User: What surface does this minibinder cover on the head-tail joining protein from Candidatus Desulfatibia profunda?

Target: MTFSSQLTTDLAVFFNTDEFAETVIYTATGGIAASITAIVTREGEGQEPYVRGIFTATALVLVKKSEVATPRHGDIYAFDSQTWEHDPGRGVVYEDAQLYEVALRRVD

Starting binder: DEELEEQAEIYGEIFSKIARNRDFDDIFERIRTNFSPERLRELSAILEKYRDNSRLRRAYRKLQRVIDAVLQ

Co-folded model of the target and the binder:
């Protein structure tokens, strides 16, 4: 068994929308909307430090590289009946061999 | 060795998000439903690599308590 075969099987469990993940509609910059699965962490409006007295809803999405190959500014994520964009200031906050974690901010 | 470290990092990140996003009872039910006792022992060994990691320690403690409860 290759080292990535076991991990791939476990990823299918973790990214099962009946268990830990959610369906998110991902649109790569200049691309077509596609349904992906993501583990979403919602940070909320009141959890950011006060900088200018403006609160913006933020979230993090943990996604598979097989579904989000090249995360970049301009990418759009849809969930919670809202539109979220790849945060230009934070962007990709974590990466490993299988996953990206991308910081998002809500588009009002 | 490098494979184990890479796997542990990937699982650590997933587990930290699960622990942050869900309460004990929800995690318990989903873990019990999806993983055999043998697999849970393997995952517990992976989690041990994060016992002293300051960023992940709270997530480690929560998930380890869940796994222990399931394996009881």
């Amino acid at each position: 068994m290759t080292f990535s075969s076991q991990l791939t099987t476990d990823l299918a469990v973790f990214f099962n929308t009946d268990e830990f993940a959610e369906t998110v509609i991902y649109t790569a910059t200049g691309g077509i909307a596609a349904s992906i699965t993501a583990i979403v962490t919602r940070e909320g409006e009141g959890q950011e430090p006060y900088v200018r007295g403006i609160f913006t809803a933020t979230a993090l999405v943990l996604v598979k590289k097989s579904e989000v190959a090249t995360p970049r500014h301009g990418d759009i994520y849809a969930f919670d009946s809202q539109t979220w964009e790849h945060d230009p200031g934070r962007g990709v906050v974590y990466e490993d061999a299988q996953l990206y974690e991308v910081a998002l901010r809500r588009v009002d | 060795d490098e494979e184990l470290e890479e796997q542990a990092e990937i699982y650590g990140e997933i587990f930290s998000k699960i622990a942050r996003n869900r309460d004990f009872d929800d995690i318990f039910e989903r873990i019990r439903t999806n993983f055999s006792p043998e697999r849970l022992r393997e995952l517990s060994a992976i989690l041990e690599k994060y016992r002293d990691n300051s960023r992940l320690r709270r997530a480690y403690r929560k998930l380890q308590r869940v796994i222990d409860a399931v394996l009881q």

Advisor: It covers the target's helical stretch from F3 to F15, the loop carrying E19 and F20, and strand residues including T41, Y94 and E101. The binder's first helix makes most of the contacts. All structures and outcomes here are computed predictions, untested by experiment.

User: Comparing each round with the current lead, for now the starting binder, what does R30K do?

Advisor: It is predicted to be tolerated, ranking about level, so the lead stands. In helix 2, arginine hydrogen-bonds to the backbone of target D18 and E19 and salt-bridges E19. Lysine loses those links but still packs against E19 and F20; its positive charge may suffice beside this acidic loop.

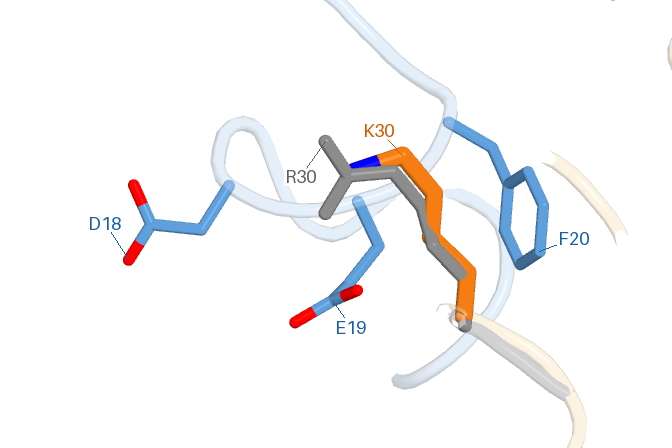
R30K near target D18, E19 and F20, with the old side chain gray, the new one orange and target residues blue. Here and below, any dashes link polar atoms that lie close in one sampled model; the description keeps to bonds found in a majority of the models.

User: What about N21F+R39L?

Advisor: The pair is predicted to be severely damaging, leaving no reliable binding pose. N21 in helix 1 hydrogen-bonds to target T41 and the V40 backbone, while R39 in helix 3 salt-bridges D10. Hydrophobic replacements can do neither, though either loss could be responsible.

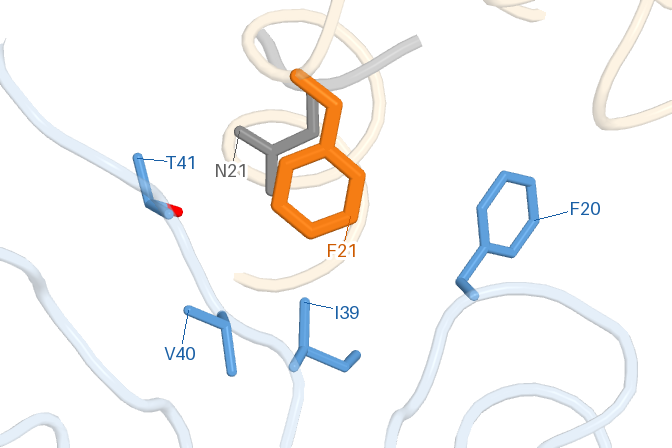
N21F near target V40 and T41.

User: And E13A+R22F?

Advisor: This is predicted to be advantageous and becomes the current lead. In helix 1, alanine keeps contact with target Y94 while removing a negative charge near E101. In the following loop, phenylalanine gives up a hydrogen bond to the E19 backbone but still meets F20. Reduced repulsion and aromatic packing may both help.

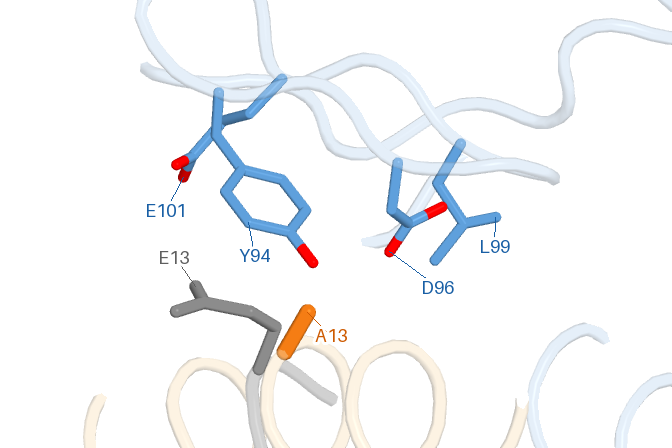
E13A near target Y94 and E101.

User: How does Q7N+R30D fare?

Advisor: It is predicted to be damaging and is dropped. N7 in helix 1 touches target L7 as well as F3. However, D30 puts a negative charge beside target E19, which loses hydrogen bonds from binder positions 30 and 34. Repulsion is a plausible cause.

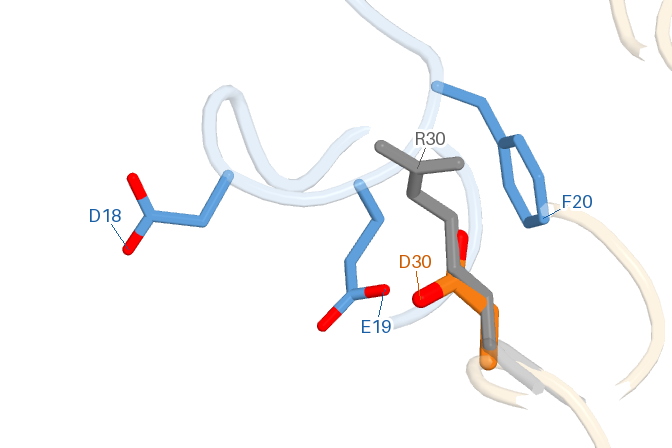
R30D near target D18, E19 and F20.

User: What happens with L4W+R39Y?

Advisor: These substitutions are predicted to be heavily damaging, and no dependable pose emerges. Tryptophan adds bulk where helix 1 meets target F3, and tyrosine cannot reproduce R39's salt bridge to D10. Their effects cannot be separated.

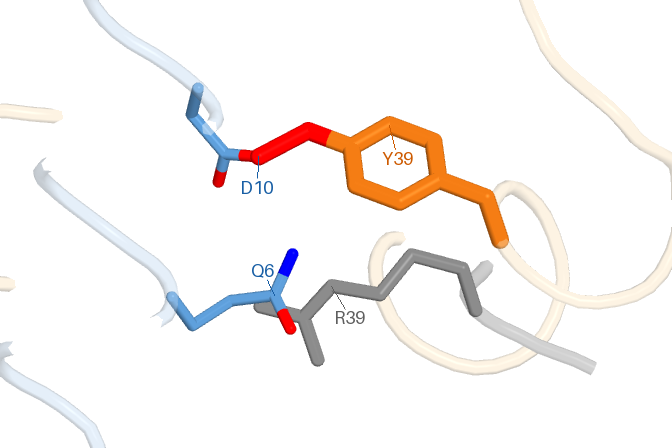
R39Y near target Q6 and D10.

User: And A13K+T33K?

Advisor: Predicted to be advantageous, this pair takes the lead. K13 keeps target Y94, reaches L62 and salt-bridges E101. In helix 2, where threonine had no lasting contact, K33 salt-bridges E19. Binder K17 also gains a hydrogen bond to T41. Both new lysines plausibly complement the acidic surface.

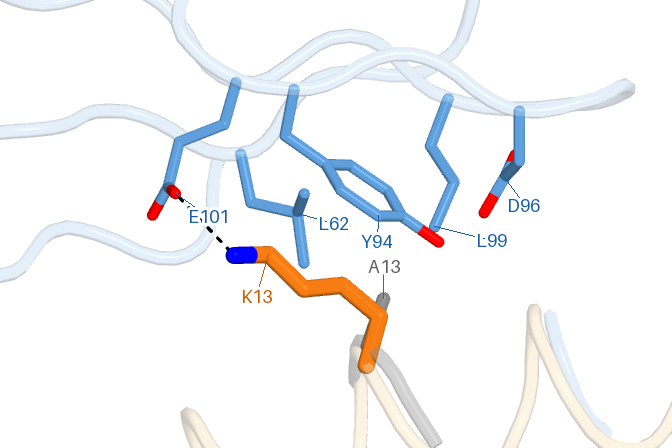
A13K near target L62, Y94 and E101.

User: What does Q7L+F22G do?

Advisor: It is predicted to be damaging, so the lead stays. Leucine keeps glutamine's contacts with target F3 and L7, but glycine abandons F20. That lost packing, or a looser binder loop, may be the cost.

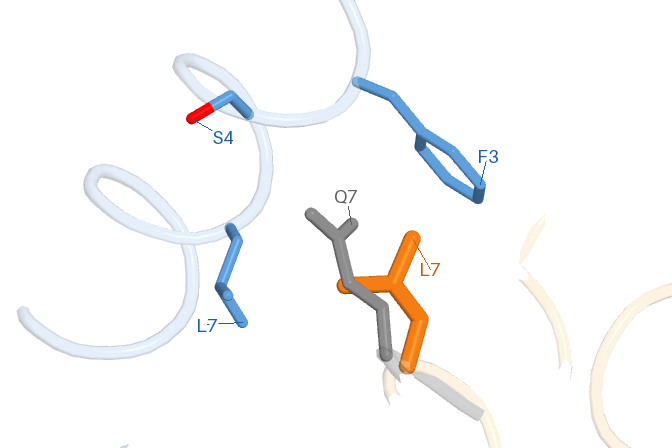
Q7L near target F3, S4 and L7.

User: How about F35Y+R39Q?

Advisor: This round is predicted to be damaging. In the loop after helix 2, tyrosine hydrogen-bonds to target D10 but loses phenylalanine's packing on F14. Glutamine forfeits R39's contact with Q6 and salt bridge to D10. The new bond apparently cannot compensate.

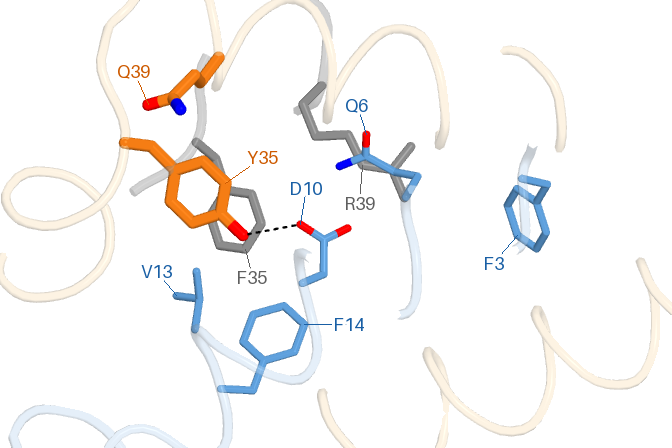
F35Y+R39Q near target Q6, D10, V13 and F14.

User: And E3R+K13I?

Advisor: The combination is predicted to be advantageous and is carried forward. Near the start of helix 1, position 3 only grazes the target either way. I13 retains packing on target L62 and Y94, although the salt bridge from 13 to E101 and binder K17's hydrogen bond to T41 disappear. Hydrophobic fit may matter more than charge here, but R3 could contribute.

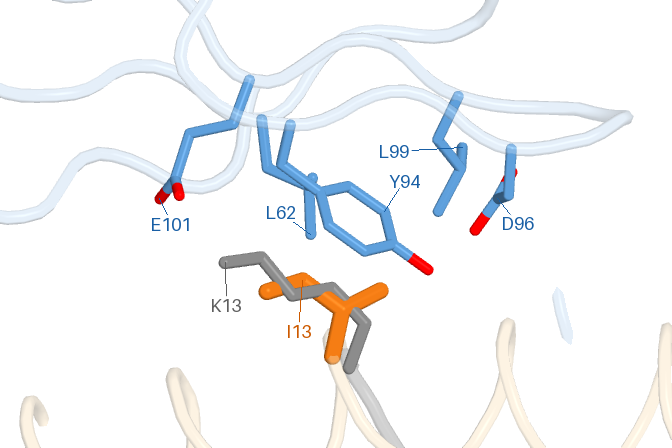
K13I near target L62, Y94 and E101.

User: What comes of N21Q+R30H?

Advisor: It is predicted to be strongly damaging. The longer glutamine keeps target T41 but loses the V40 backbone hydrogen bond, while histidine bonds to the backbone of V13 instead of E19. Packing shifts elsewhere too, suggesting a disturbed fit.

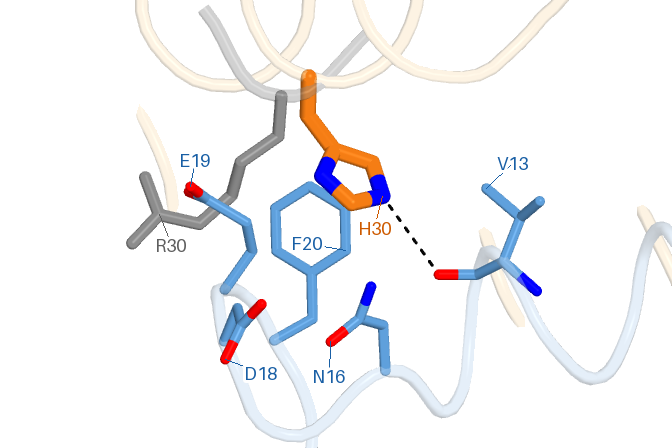
R30H near target V13, E19 and F20.

User: What about F22I alone?

Advisor: Even alone, it is predicted to be severely damaging. Isoleucine still touches target F20, though binder Q7 loses target L7. The contacts hardly explain so large a drop; perhaps a flat ring fits here better than a branched chain.

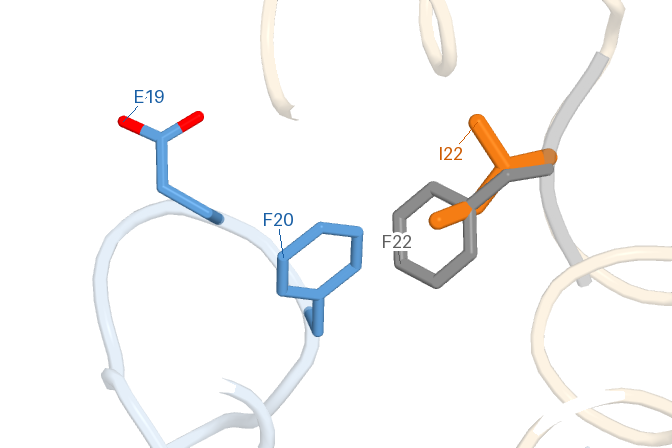
F22I near target E19 and F20.

User: And I13Y+F35I?

Advisor: Together they are predicted to be very damaging. Y13 adds a hydrogen bond to target E101, and I35 still meets V13 and F14. Yet binder Q7 loses target L7, and binder R20 and N21 stop packing on T41. The altered shapes may unseat helix 1.

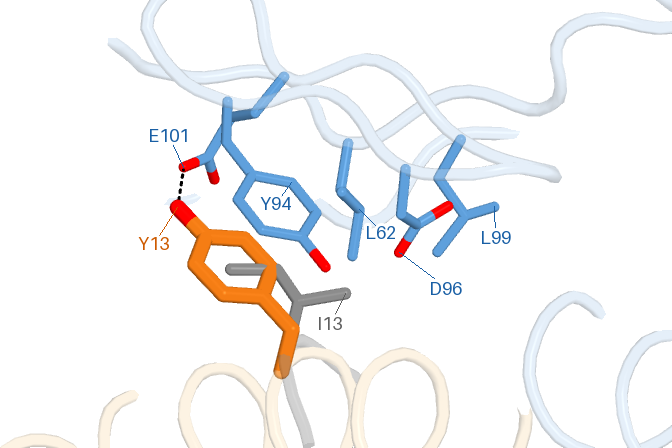
I13Y near target L62, Y94 and E101.

User: How does R30G turn out?

Advisor: It is predicted to be damaging. Glycine loses the hydrogen bond to target E19's backbone and scarcely reaches E19 or F20. Given the lysine result, a long positive side chain seems valuable, and glycine may also weaken the helix.

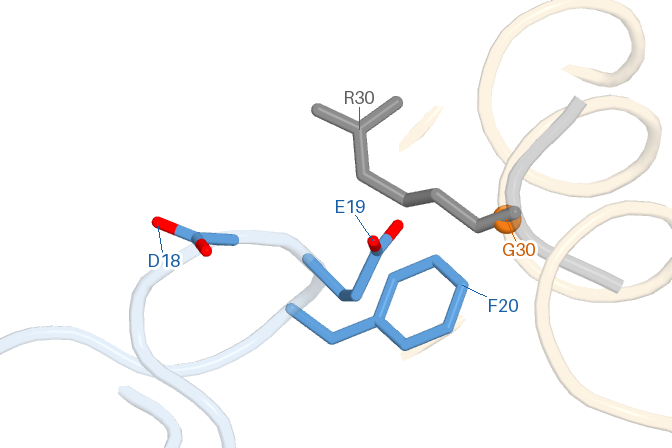
R30G near target D18, E19 and F20.

User: What of E9D+I18F?

Advisor: These helix 1 substitutions are predicted to be highly damaging. Position 9 loses a backbone hydrogen bond with target Y94. F18 meets the same F14 and F20 as isoleucine, but might crowd them. Neither change is isolated.

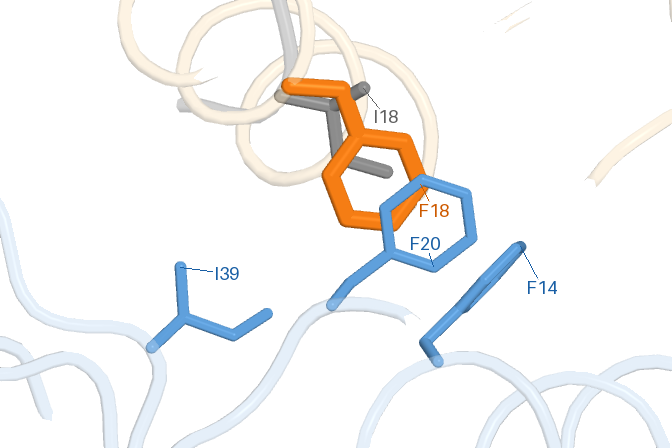
I18F near target F14, F20 and I39.

User: And I10V+L43Q?

Advisor: The result is predicted to be damaging, for reasons the contacts leave unclear. V10 in helix 1 keeps target L7, D96 and Q98 and adds L99. In helix 3, Q43 brushes D10, as leucine did, and also F14.

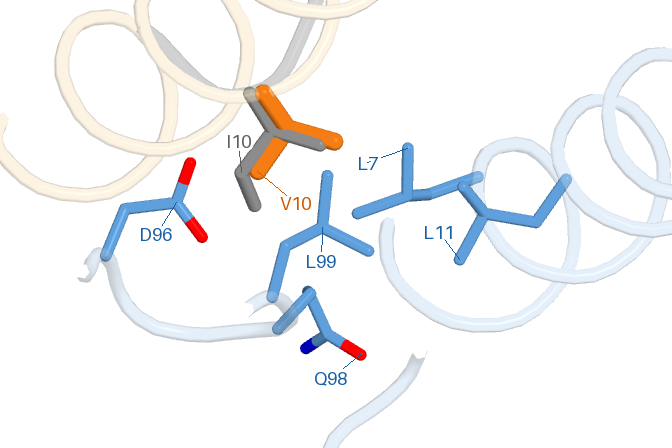
I10V near target L7, D96, Q98 and L99.

User: What does F22V+R30V do?

Advisor: That pair is predicted to be damaging. Both valines touch target F20, and V30 also reaches T17. But E19 loses its hydrogen bonds from binder positions 30 and 34 and its salt bridge from K33, which extra packing apparently cannot replace.

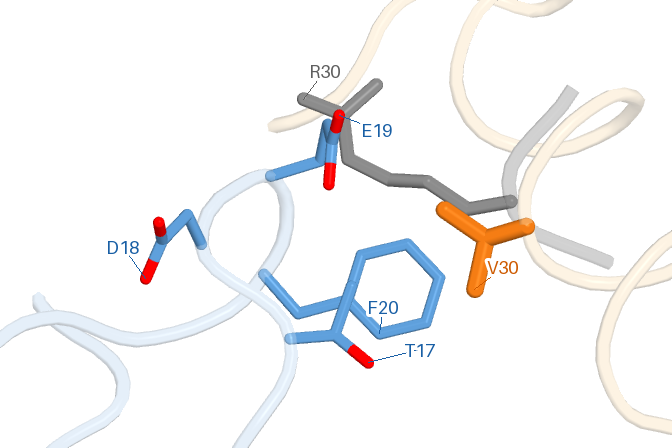
R30V near target T17, E19 and F20.

User: And L63I?

Advisor: It is predicted to be advantageous and becomes the lead. Neither side chain at this helix 4 position makes sustained target contact, but binder F35 gains packing on target D10. The benefit is presumably indirect, perhaps through the binder's own fold.

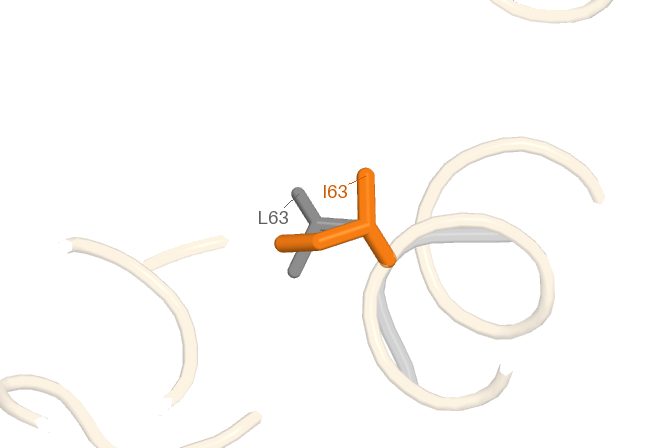
L63I, with no target residue close enough to draw.

User: Which design is best overall, and what does this target want?

Advisor: The best carries E3R+E13I+R22F+T33K+L63I and ranks far above the start, with a confidently predicted interface.

Final binder: DERLEEQAEIYGIIFSKIARNFDFDDIFERIRKNFSPERLRELSAILEKYRDNSRLRRAYRKIQRVIDAVLQ

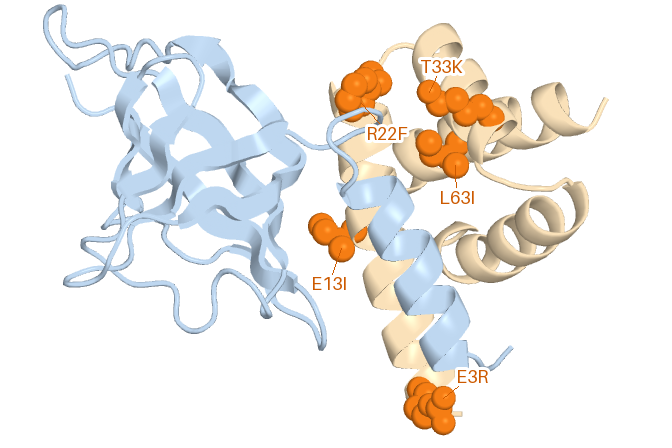
The final complex, with target pale blue, binder pale orange and changed side chains as orange spheres.

The predictions favor a hydrophobic center with polar anchors around it. Binder I10, Y11, I14, F15, I18 and F35 cover the patch formed by target L7, V13, F14, F20 and L99, though Y11, I14 and F15 are never varied. Position 13 does best as isoleucine against target L62 and Y94, and position 22 as phenylalanine against F20.

At the edges, they favor arginine or lysine at 30 and K33 beside target E19, with binder K17 facing E101 and R39 facing D10. Binder N21 supplies a short amide for target T41 and the V40 backbone. Support for N21, K33 and R39 comes only from paired substitutions.

They argue against acidic residues facing target E19 or E101, removing the positive charge at 30 or 39, and replacing the ring at 22 with glycine or a branched chain. Extra bulk at 4, 18 or 21, or tyrosine at 13, also looks risky, although none is tested alone.